Client: The target is a DUF1795 domain-containing protein from Bacteroidota: MRQIIYLIIAITTLSCTNQEKKLPDNFDFGKTENGSYKNEYFDMEISFDPNWIVQDKQQMNNIIEMGSELTTGEDKNLKAIVKASQVNTAYLLAVFKHEVGSAVEFNPSFMVVAENINNFPGIKNGSDYLFHAKKLLEQSQMSYYFEKEVYEKTIGKSTFYIMEAKLDHMNKTVIQHYISTVTKGFSLSFIVSFATDNGKNELYEIIEKIKI

The starting minibinder is: GYSDSEKKLRKRLRKYLKDLGFEKDDQDETIEDARKTHKEMRKRLKKYFKENSSPGDTNFPAMGILRGPMLWVLRFILDPNALKAEKRKLARQ

Structure prediction before any mutation:
Amino acid sequence: MRQIIYLIIAITTLSCTNQEKKLPDNFDFGKTENGSYKNEYFDMEISFDPNWIVQDKQQMNNIIEMGSELTTGEDKNLKAIVKASQVNTAYLLAVFKHEVGSAVEFNPSFMVVAENINNFPGIKNGSDYLFHAKKLLEQSQMSYYFEKEVYEKTIGKSTFYIMEAKLDHMNKTVIQHYISTVTKGFSLSFIVSFATDNGKNELYEIIEKIKI
Amino acid sequence: GYSDSEKKLRKRLRKYLKDLGFEKDDQDETIEDARKTHKEMRKRLKKYFKENSSPGDTNFPAMGILRGPMLWVLRFILDPNALKAEKRKLARQ
Repeated sequence: MRQIIYLIIAITTLSCTNQEKKLPDNFDFGKTENGSYKNEYFDMEISFDPNWIVQDKQQMNNIIEMGSELTTGEDKNLKAIVKASQVNTAYLLAVFKHEVGSAVEFNPSFMVVAENINNFPGIKNGSDYLFHAKKLLEQSQMSYYFEKEVYEKTIGKSTFYIMEAKLDHMNKTVIQHYISTVTKGFSLSFIVSFATDNGKNELYEIIEKIKI
Repeated sequence: GYSDSEKKLRKRLRKYLKDLGFEKDDQDETIEDARKTHKEMRKRLKKYFKENSSPGDTNFPAMGILRGPMLWVLRFILDPNALKAEKRKLARQ
């Protein structure tokens, strides 16, 4: 009886240790107060106009879940891939210039995503991560096109890589910058979305002030 | 018919659009557009993962980038309907 119990505990423990796709115990999703987002895990501070609209965790999760279900449909393999991504990914911040649903032609946005990359030894910097991101964007229902090579930028004390992705929608060009670095076992990415030079400038004022 | 999981998803999408102020006809149009475009994406992703993985492998980097930003892009596709919904909200005041 005791030997069987010890074997069951040992087997269960081994099974648990084989699932290394969760967030660290000391991970911090961060907090926003008066236009200042602070994250202790990444030693990072992001400052933006406090009038910009922060999406709460429930809002982000609901939208992400609905989009994921639309993507997977009934396909069991895609569901498994999405589920694996859910345990490795933290959506840390999503901010819009205007309230969602506002009567504007385009709503500039800033998003922060962290993905645990410990199971991907080939990802050593942001450009490695963005190589994979580009391949997945090319599978998107949106007709993304890429007119620039990925390029490097120093933000705070860290080297980031920037991928510019464009799409045409309703007689305007929407531009996204995917701005990624590798730090503390994660790919940390900023995603800015704009349709005008003014929108780009406002978003890059945020980027240029990031402490990391 | 629609499966139970698909009916559940449509109900959640309808509630989300209703909370944004979409009229019922706009809700149905938006949901159908989203379903059609994501079906095409699903087909491409199935092919991509089949060609780039062993069967049963679920470890793909950058899926977090795809899932999050794609939803923000989907919101931009919805913006014309969001604009109509905002104008209707103001008219009801």

Where do they meet?

Consultant: The binder's first helix lies against the target helix carrying Met66 and Leu70, and its second spans target Thr71 and Gln141. A loop then leads into the third helix, which runs across a target sheet that includes Tyr91 and Tyr178. The structures and binding effects I describe, however plausible, are computed rather than measured. Each step is compared with the baseline, the best design so far.

Client: Would mutating the binder's arginine 12 to proline and phenylalanine 60 to tyrosine hurt how it sticks?

Consultant: Yes, it's predicted to hurt. Binder Arg12 forms salt bridges with target Glu65 and Glu69. Proline loses both and may distort the first helix. In the loop, either ring at position 60 touches target Ile81, so proline is the likelier cause, though it isn't tested alone.

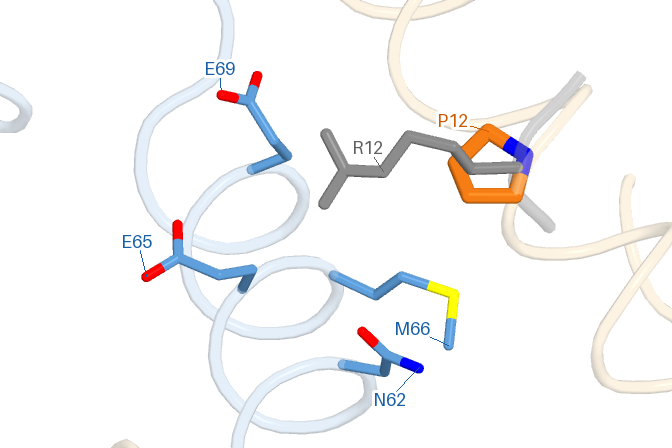
Arginine 12 to proline near target Glu65, Met66 and Glu69, with the old side chain gray, the new orange and target residues blue. Throughout, dashed lines are the polar contacts of just the one model drawn; the text counts only contacts that most of the models share.

Client: Tell me plainly whether methionine 41 to isoleucine helps or harms.

Consultant: Neither, really, in the prediction. Binder Met41, in the second helix, rests against target Thr71, Ser140 and Gln141. The shorter, branched isoleucine only grazes them, suggesting that close packing here is dispensable.

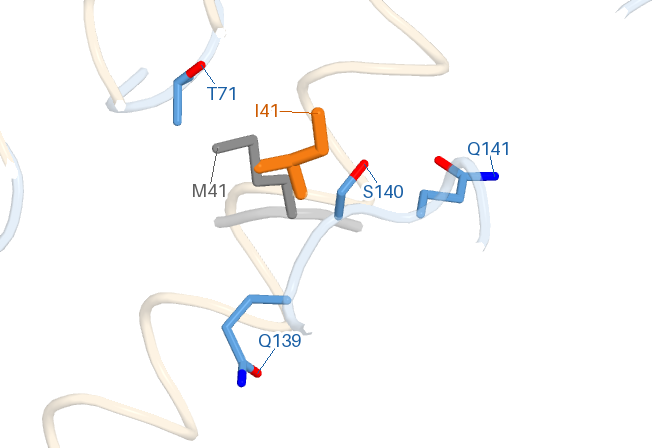
Methionine 41 to isoleucine beside target Thr71, Ser140 and Gln141.

Client: Should a variant with arginine 35 and histidine 38 both changed to phenylalanine bind worse than the baseline?

Consultant: No, it's predicted to bind better, and it becomes the baseline. On the second helix, Phe35 settles against target Leu70, which arginine hardly reaches. Binder Phe38 keeps histidine's contact with target Leu70 and Thr71 but gives up its hydrogen bond to Gln141. Better hydrophobic cover for that leucine may explain the gain, but the binder also shifts, and neither mutation can take sole credit.

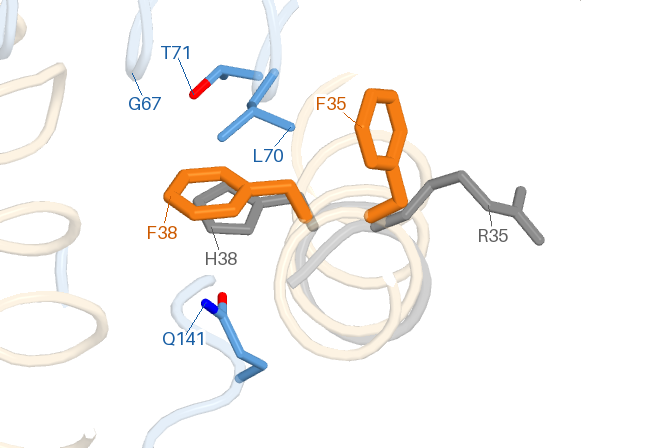
Arginine 35 and histidine 38 to phenylalanine, with target Leu70, Thr71 and Gln141.

Client: Would changing both arginine 42 and proline 61 to asparagine hurt?

Consultant: Yes, weaker binding is expected. Binder Arg42 hydrogen-bonds to the target backbone from Leu70 to Thr72 and reaches Gly73 and Leu78; the shorter asparagine holds only Thr71 and Thr72. In the loop, Asn61 loses proline's fit against target Phe120, Ile123 and His132. The binder shifts, and either loss could matter.

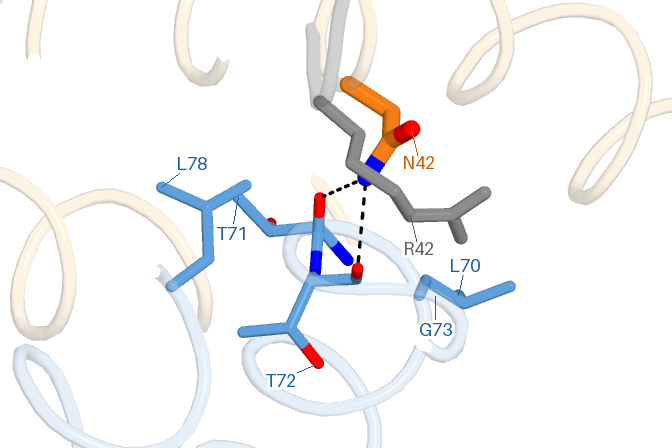
Arginine 42 to asparagine near target Leu70, Thr71, Thr72 and Leu78.

Client: Does glycine 64 to asparagine with isoleucine 65 to arginine help or harm?

Consultant: It harms predicted binding severely. At the start of the third helix, Gly64's backbone hydrogen-bonds to target Tyr91, while binder Ile65 nestles among target Tyr129, Tyr178 and Ile191. The replacements lose all of this. Probably the spot cannot accommodate extra bulk, a buried charge, or both.

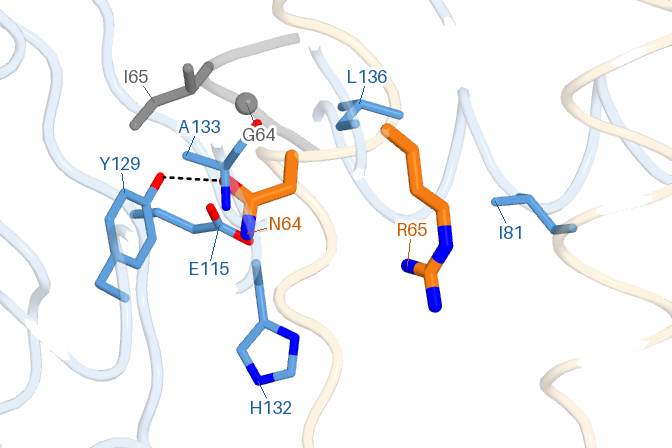
Glycine 64 to asparagine and isoleucine 65 to arginine near target Ile81, Glu115 and Leu136, with the old binder overlaid on the new pose.

Client: Should leucine 83 to arginine with glutamate 86 to isoleucine bind worse?

Consultant: No, it's modelled as about the same. Late in the third helix, position 83 only brushes target Met170 either way. Binder Ile86 keeps glutamate's contact with that methionine and adds target Glu105. The binder moves without clear benefit, so the baseline stays.

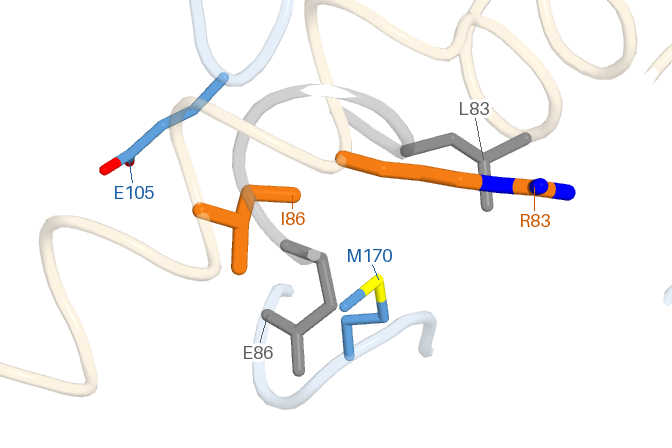
Leucine 83 to arginine and glutamate 86 to isoleucine near target Glu105 and Met170, with the old binder overlaid on the new pose.

Client: Would leucine 20 to valine plus arginine 44 to tyrosine hurt?

Consultant: No, no real effect is predicted. Valine in the first helix still reaches target Val100. Binder Tyr44 leans on target Gln141, replacing arginine's contact with Gln139 and its hydrogen bond to the Ser140 backbone, apparently an even trade.

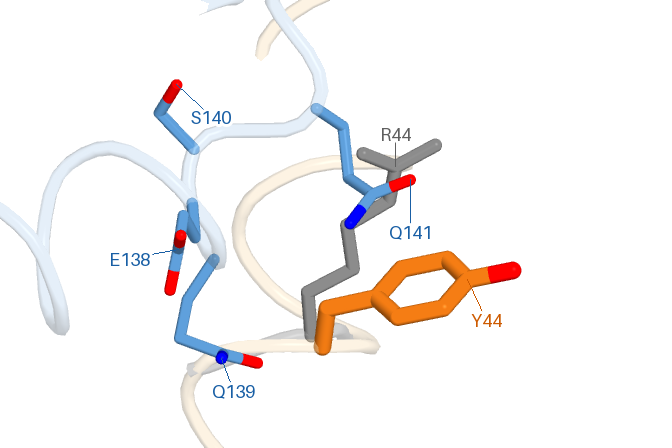
Arginine 44 to tyrosine beside target Gln139, Ser140 and Gln141.

Client: Plainly, does proline 69 to histidine help or harm?

Consultant: It helps, by the prediction, and joins the baseline. Binder Pro69, in the third helix, touches target Ile64. With the binder shifted, histidine lies against target Leu137, Ser140 and Tyr144 and hydrogen-bonds to the latter two. A longer side chain with a hydrogen-bond donor seems to suit this partly polar pocket, and removing proline may also relax the helix.

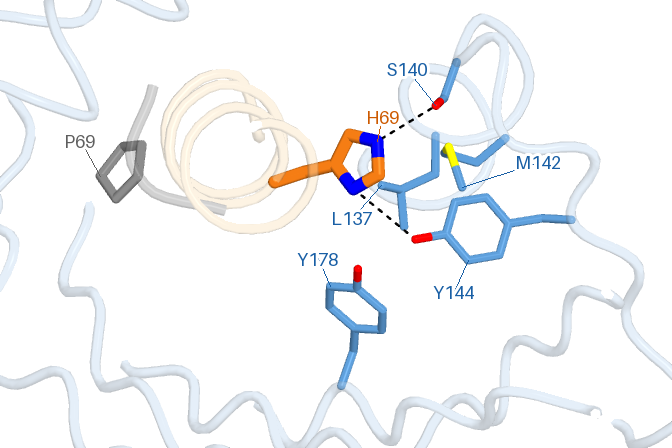
Proline 69 to histidine among target Leu137, Ser140 and Tyr144, with the old binder overlaid on the new pose.

Client: For deciding what to keep, should leucine 74 to arginine with leucine 83 to methionine bind worse?

Consultant: No, it's expected to match the baseline, so it isn't kept. Binder Arg74 retains leucine's contact with target Ile63, adding Val100 and a hydrogen bond to Gln55. Binder position 83 swaps target Ala103 for Met170. The contacts don't explain why these additions bring no gain.

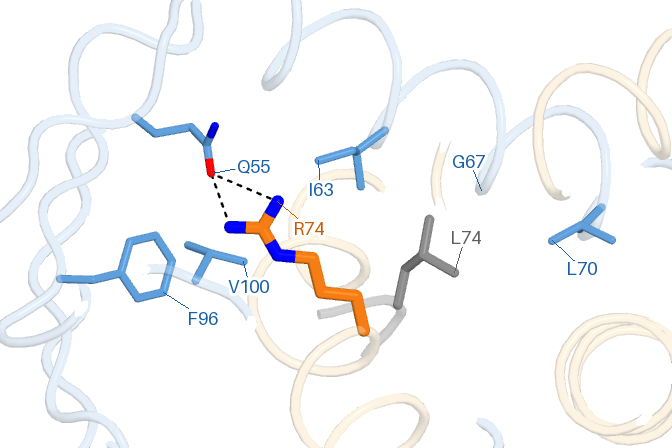
Leucine 74 to arginine near target Gln55, Ile63 and Val100.

Client: Would arginine 67 to glutamine weaken the binder's hold?

Consultant: No, the prediction is essentially unchanged. Both side chains hydrogen-bond from the third helix to target Ser85 and Tyr91, and glutamine also bonds to Gln86. The positive charge seems unnecessary.

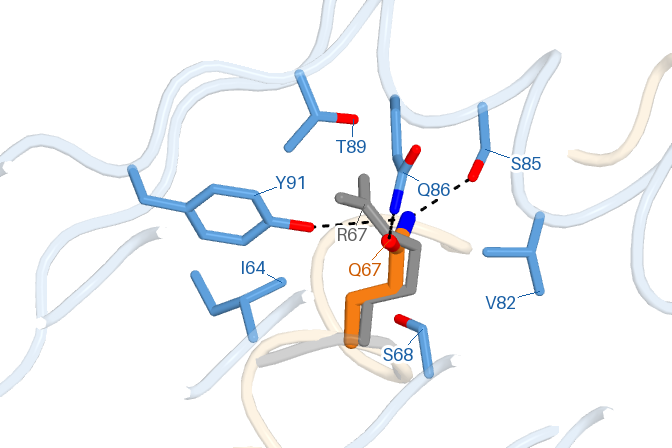
Arginine 67 to glutamine beside target Ser85, Gln86 and Tyr91.

Client: Tell me whether leucine 71 to alanine with proline 80 to aspartate helps or harms.

Consultant: It's predicted to help, and both mutations are carried forward. In the third helix, Ala71 keeps target Ile63 and Ile64 but gives up leucine's reach to Met60 and Met111. Binder Asp80 hydrogen-bonds to target His169, whereas proline has no consistent partner. Less crowding, the new bond or a more regular helix could each contribute.

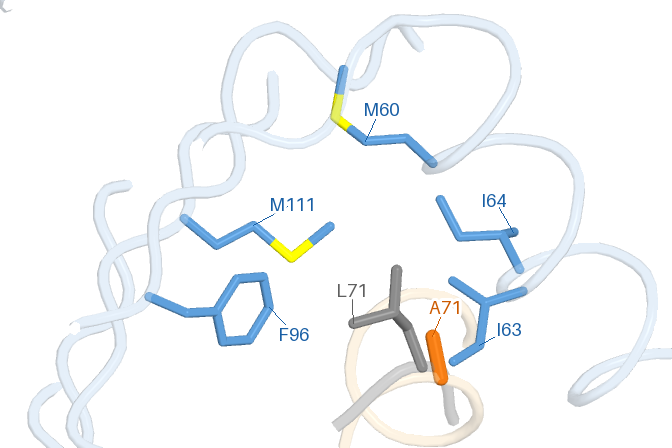
Leucine 71 to alanine among target Met60, Ile63, Ile64 and Met111.

Client: Should arginine 44 to alanine with aspartate 57 to glycine bind worse than that baseline?

Consultant: No, computed binding is about the same. Binder Ala44 still touches target Gln139 but loses the hydrogen bond to the Ser140 backbone. In the loop, Asp57 only skims target Asn77 and Ile81, and glycine makes no lasting contact. Neither original side chain looks essential.

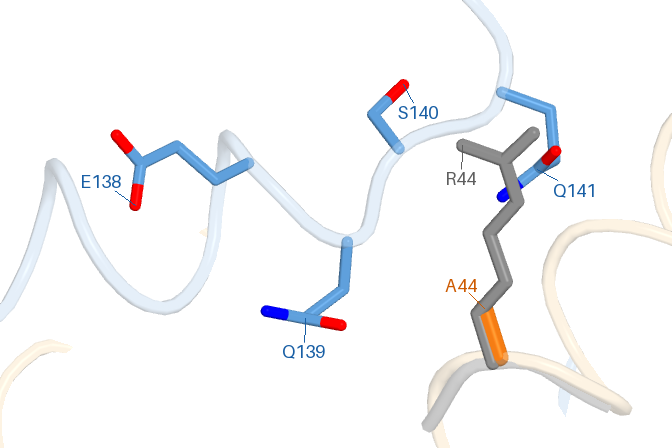
Arginine 44 to alanine beside target Gln139 and Ser140.

Client: Would tyrosine 48 to histidine hurt?

Consultant: No, little effect is expected. The smaller ring on the second helix keeps target Gln139 and loses Leu136. Other binder residues also cover that leucine, which may explain the tolerance.

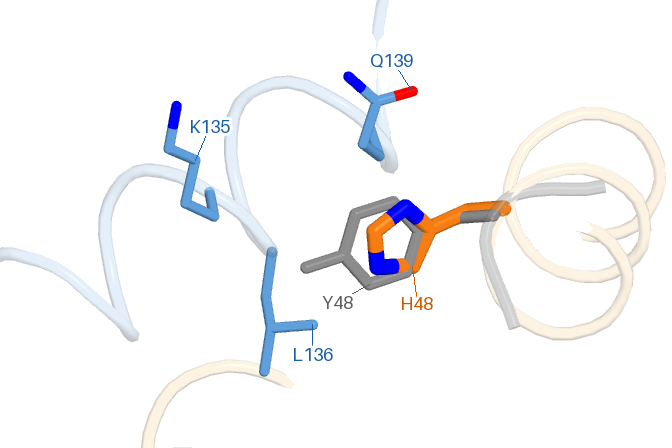
Tyrosine 48 to histidine near target Lys135, Leu136 and Gln139.

Client: Does lysine 46 to aspartate with phenylalanine 76 to tyrosine help or harm?

Consultant: Neither, as modelled. Binder Asp46 turns a salt bridge with target Asp75 into a meeting of like charges. Binder Tyr76 keeps most of phenylalanine's packing and hydrogen-bonds to target His169, while binder Asp80 loses its own bond there. These effects may cancel, or each may be small.

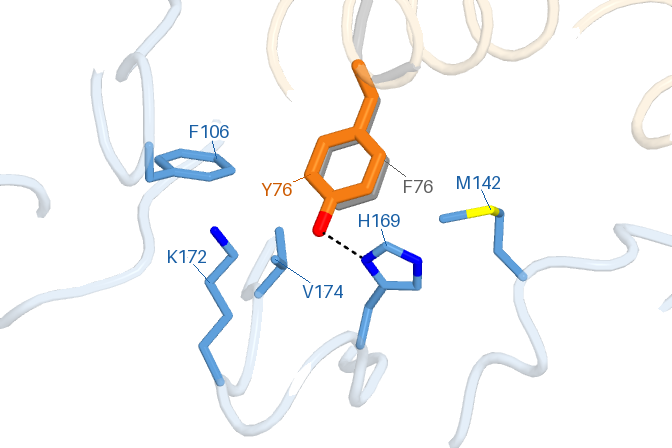
Phenylalanine 76 to tyrosine among target Phe106, Met142 and His169.

Client: Should phenylalanine 38 to histidine with histidine 69 to lysine bind worse?

Consultant: No, it's predicted to be about level with the baseline. Binder His38 still meets target Leu70 and Thr71, though not Gly67. Binder Lys69 occupies histidine's pocket, keeping the hydrogen bond to target Tyr144 but not Ser140. That fits the idea that reach and a donor matter more there than a ring.

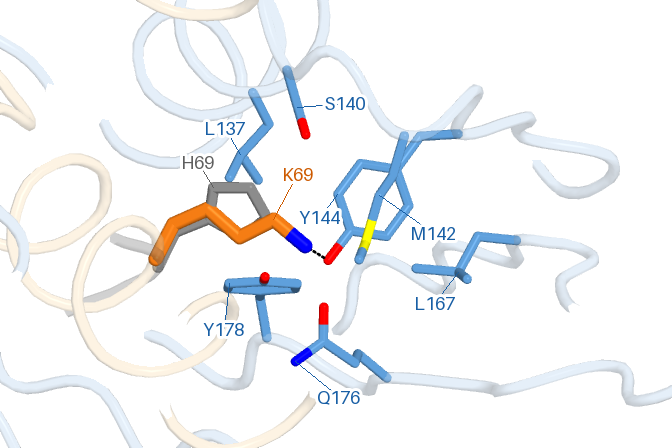
Histidine 69 to lysine among target Leu137, Ser140 and Tyr144.

Client: Would leucine 45 to tyrosine with alanine 82 to glutamine hurt?

Consultant: No, no real change is predicted, and the baseline stands. Binder Tyr45 keeps leucine's contact with target Gln139 and adds hydrogen bonds to the backbone of Leu136 and Ser140. Binder position 82 touches target Gly101 either way. The new bonds may merely replace bonds to water.

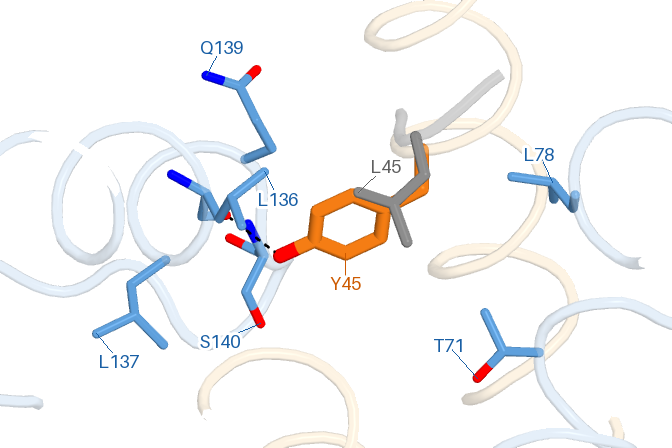
Leucine 45 to tyrosine near target Leu136, Gln139 and Ser140.

Client: Which design comes out best overall?

Consultant: The one combining Phe35, Phe38, His69, Ala71 and Asp80. It is predicted to bind far better than the start, with a confidently modelled interface.

Its sequence is: GYSDSEKKLRKRLRKYLKDLGFEKDDQDETIEDAFKTFKEMRKRLKKYFKENSSPGDTNFPAMGILRGHMAWVLRFILDDNALKAEKRKLARQ

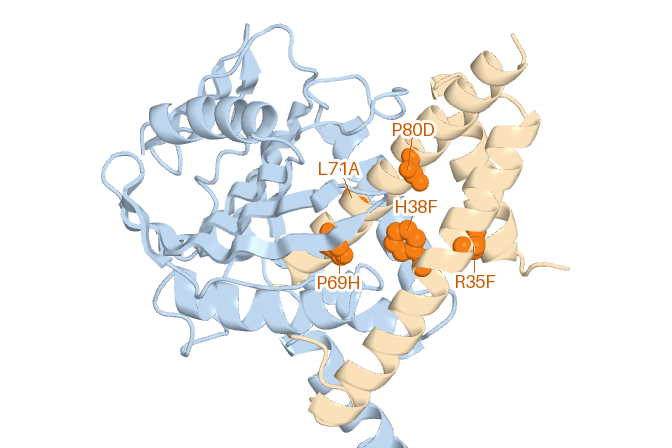
The whole final complex, with the target pale blue, the binder pale orange and side chains that differ from the start as orange spheres.

Client: So what does this target want from a binder?

Consultant: The predictions favor a third helix that starts with tiny Gly64 and hydrophobic Ile65, the latter against target Tyr129, Tyr178 and Ile191. At binder position 69 they favor a hydrogen-bond donor long enough to reach target Tyr144, the only gain traced to a single mutation. Further along the binder, they favor small Ala71 together with Asp80, which faces target His169.

On the second helix, they favor phenylalanines at 35 and 38 over target Leu70, though histidine at 38 is tolerated alongside Lys69. They also support keeping binder Arg12 for the target's glutamates, Arg42 for its backbone and Pro61 for the patch around target Phe120, although that evidence comes from paired mutations.

Binder positions 41, 44, 48, 67 and 83 accept the substitutions tried, and extra contacts alone need not improve predicted binding. What the predictions suggest avoiding is proline at 12, short polar replacements at 42 and 61 together, and above all added bulk and charge at 64 and 65.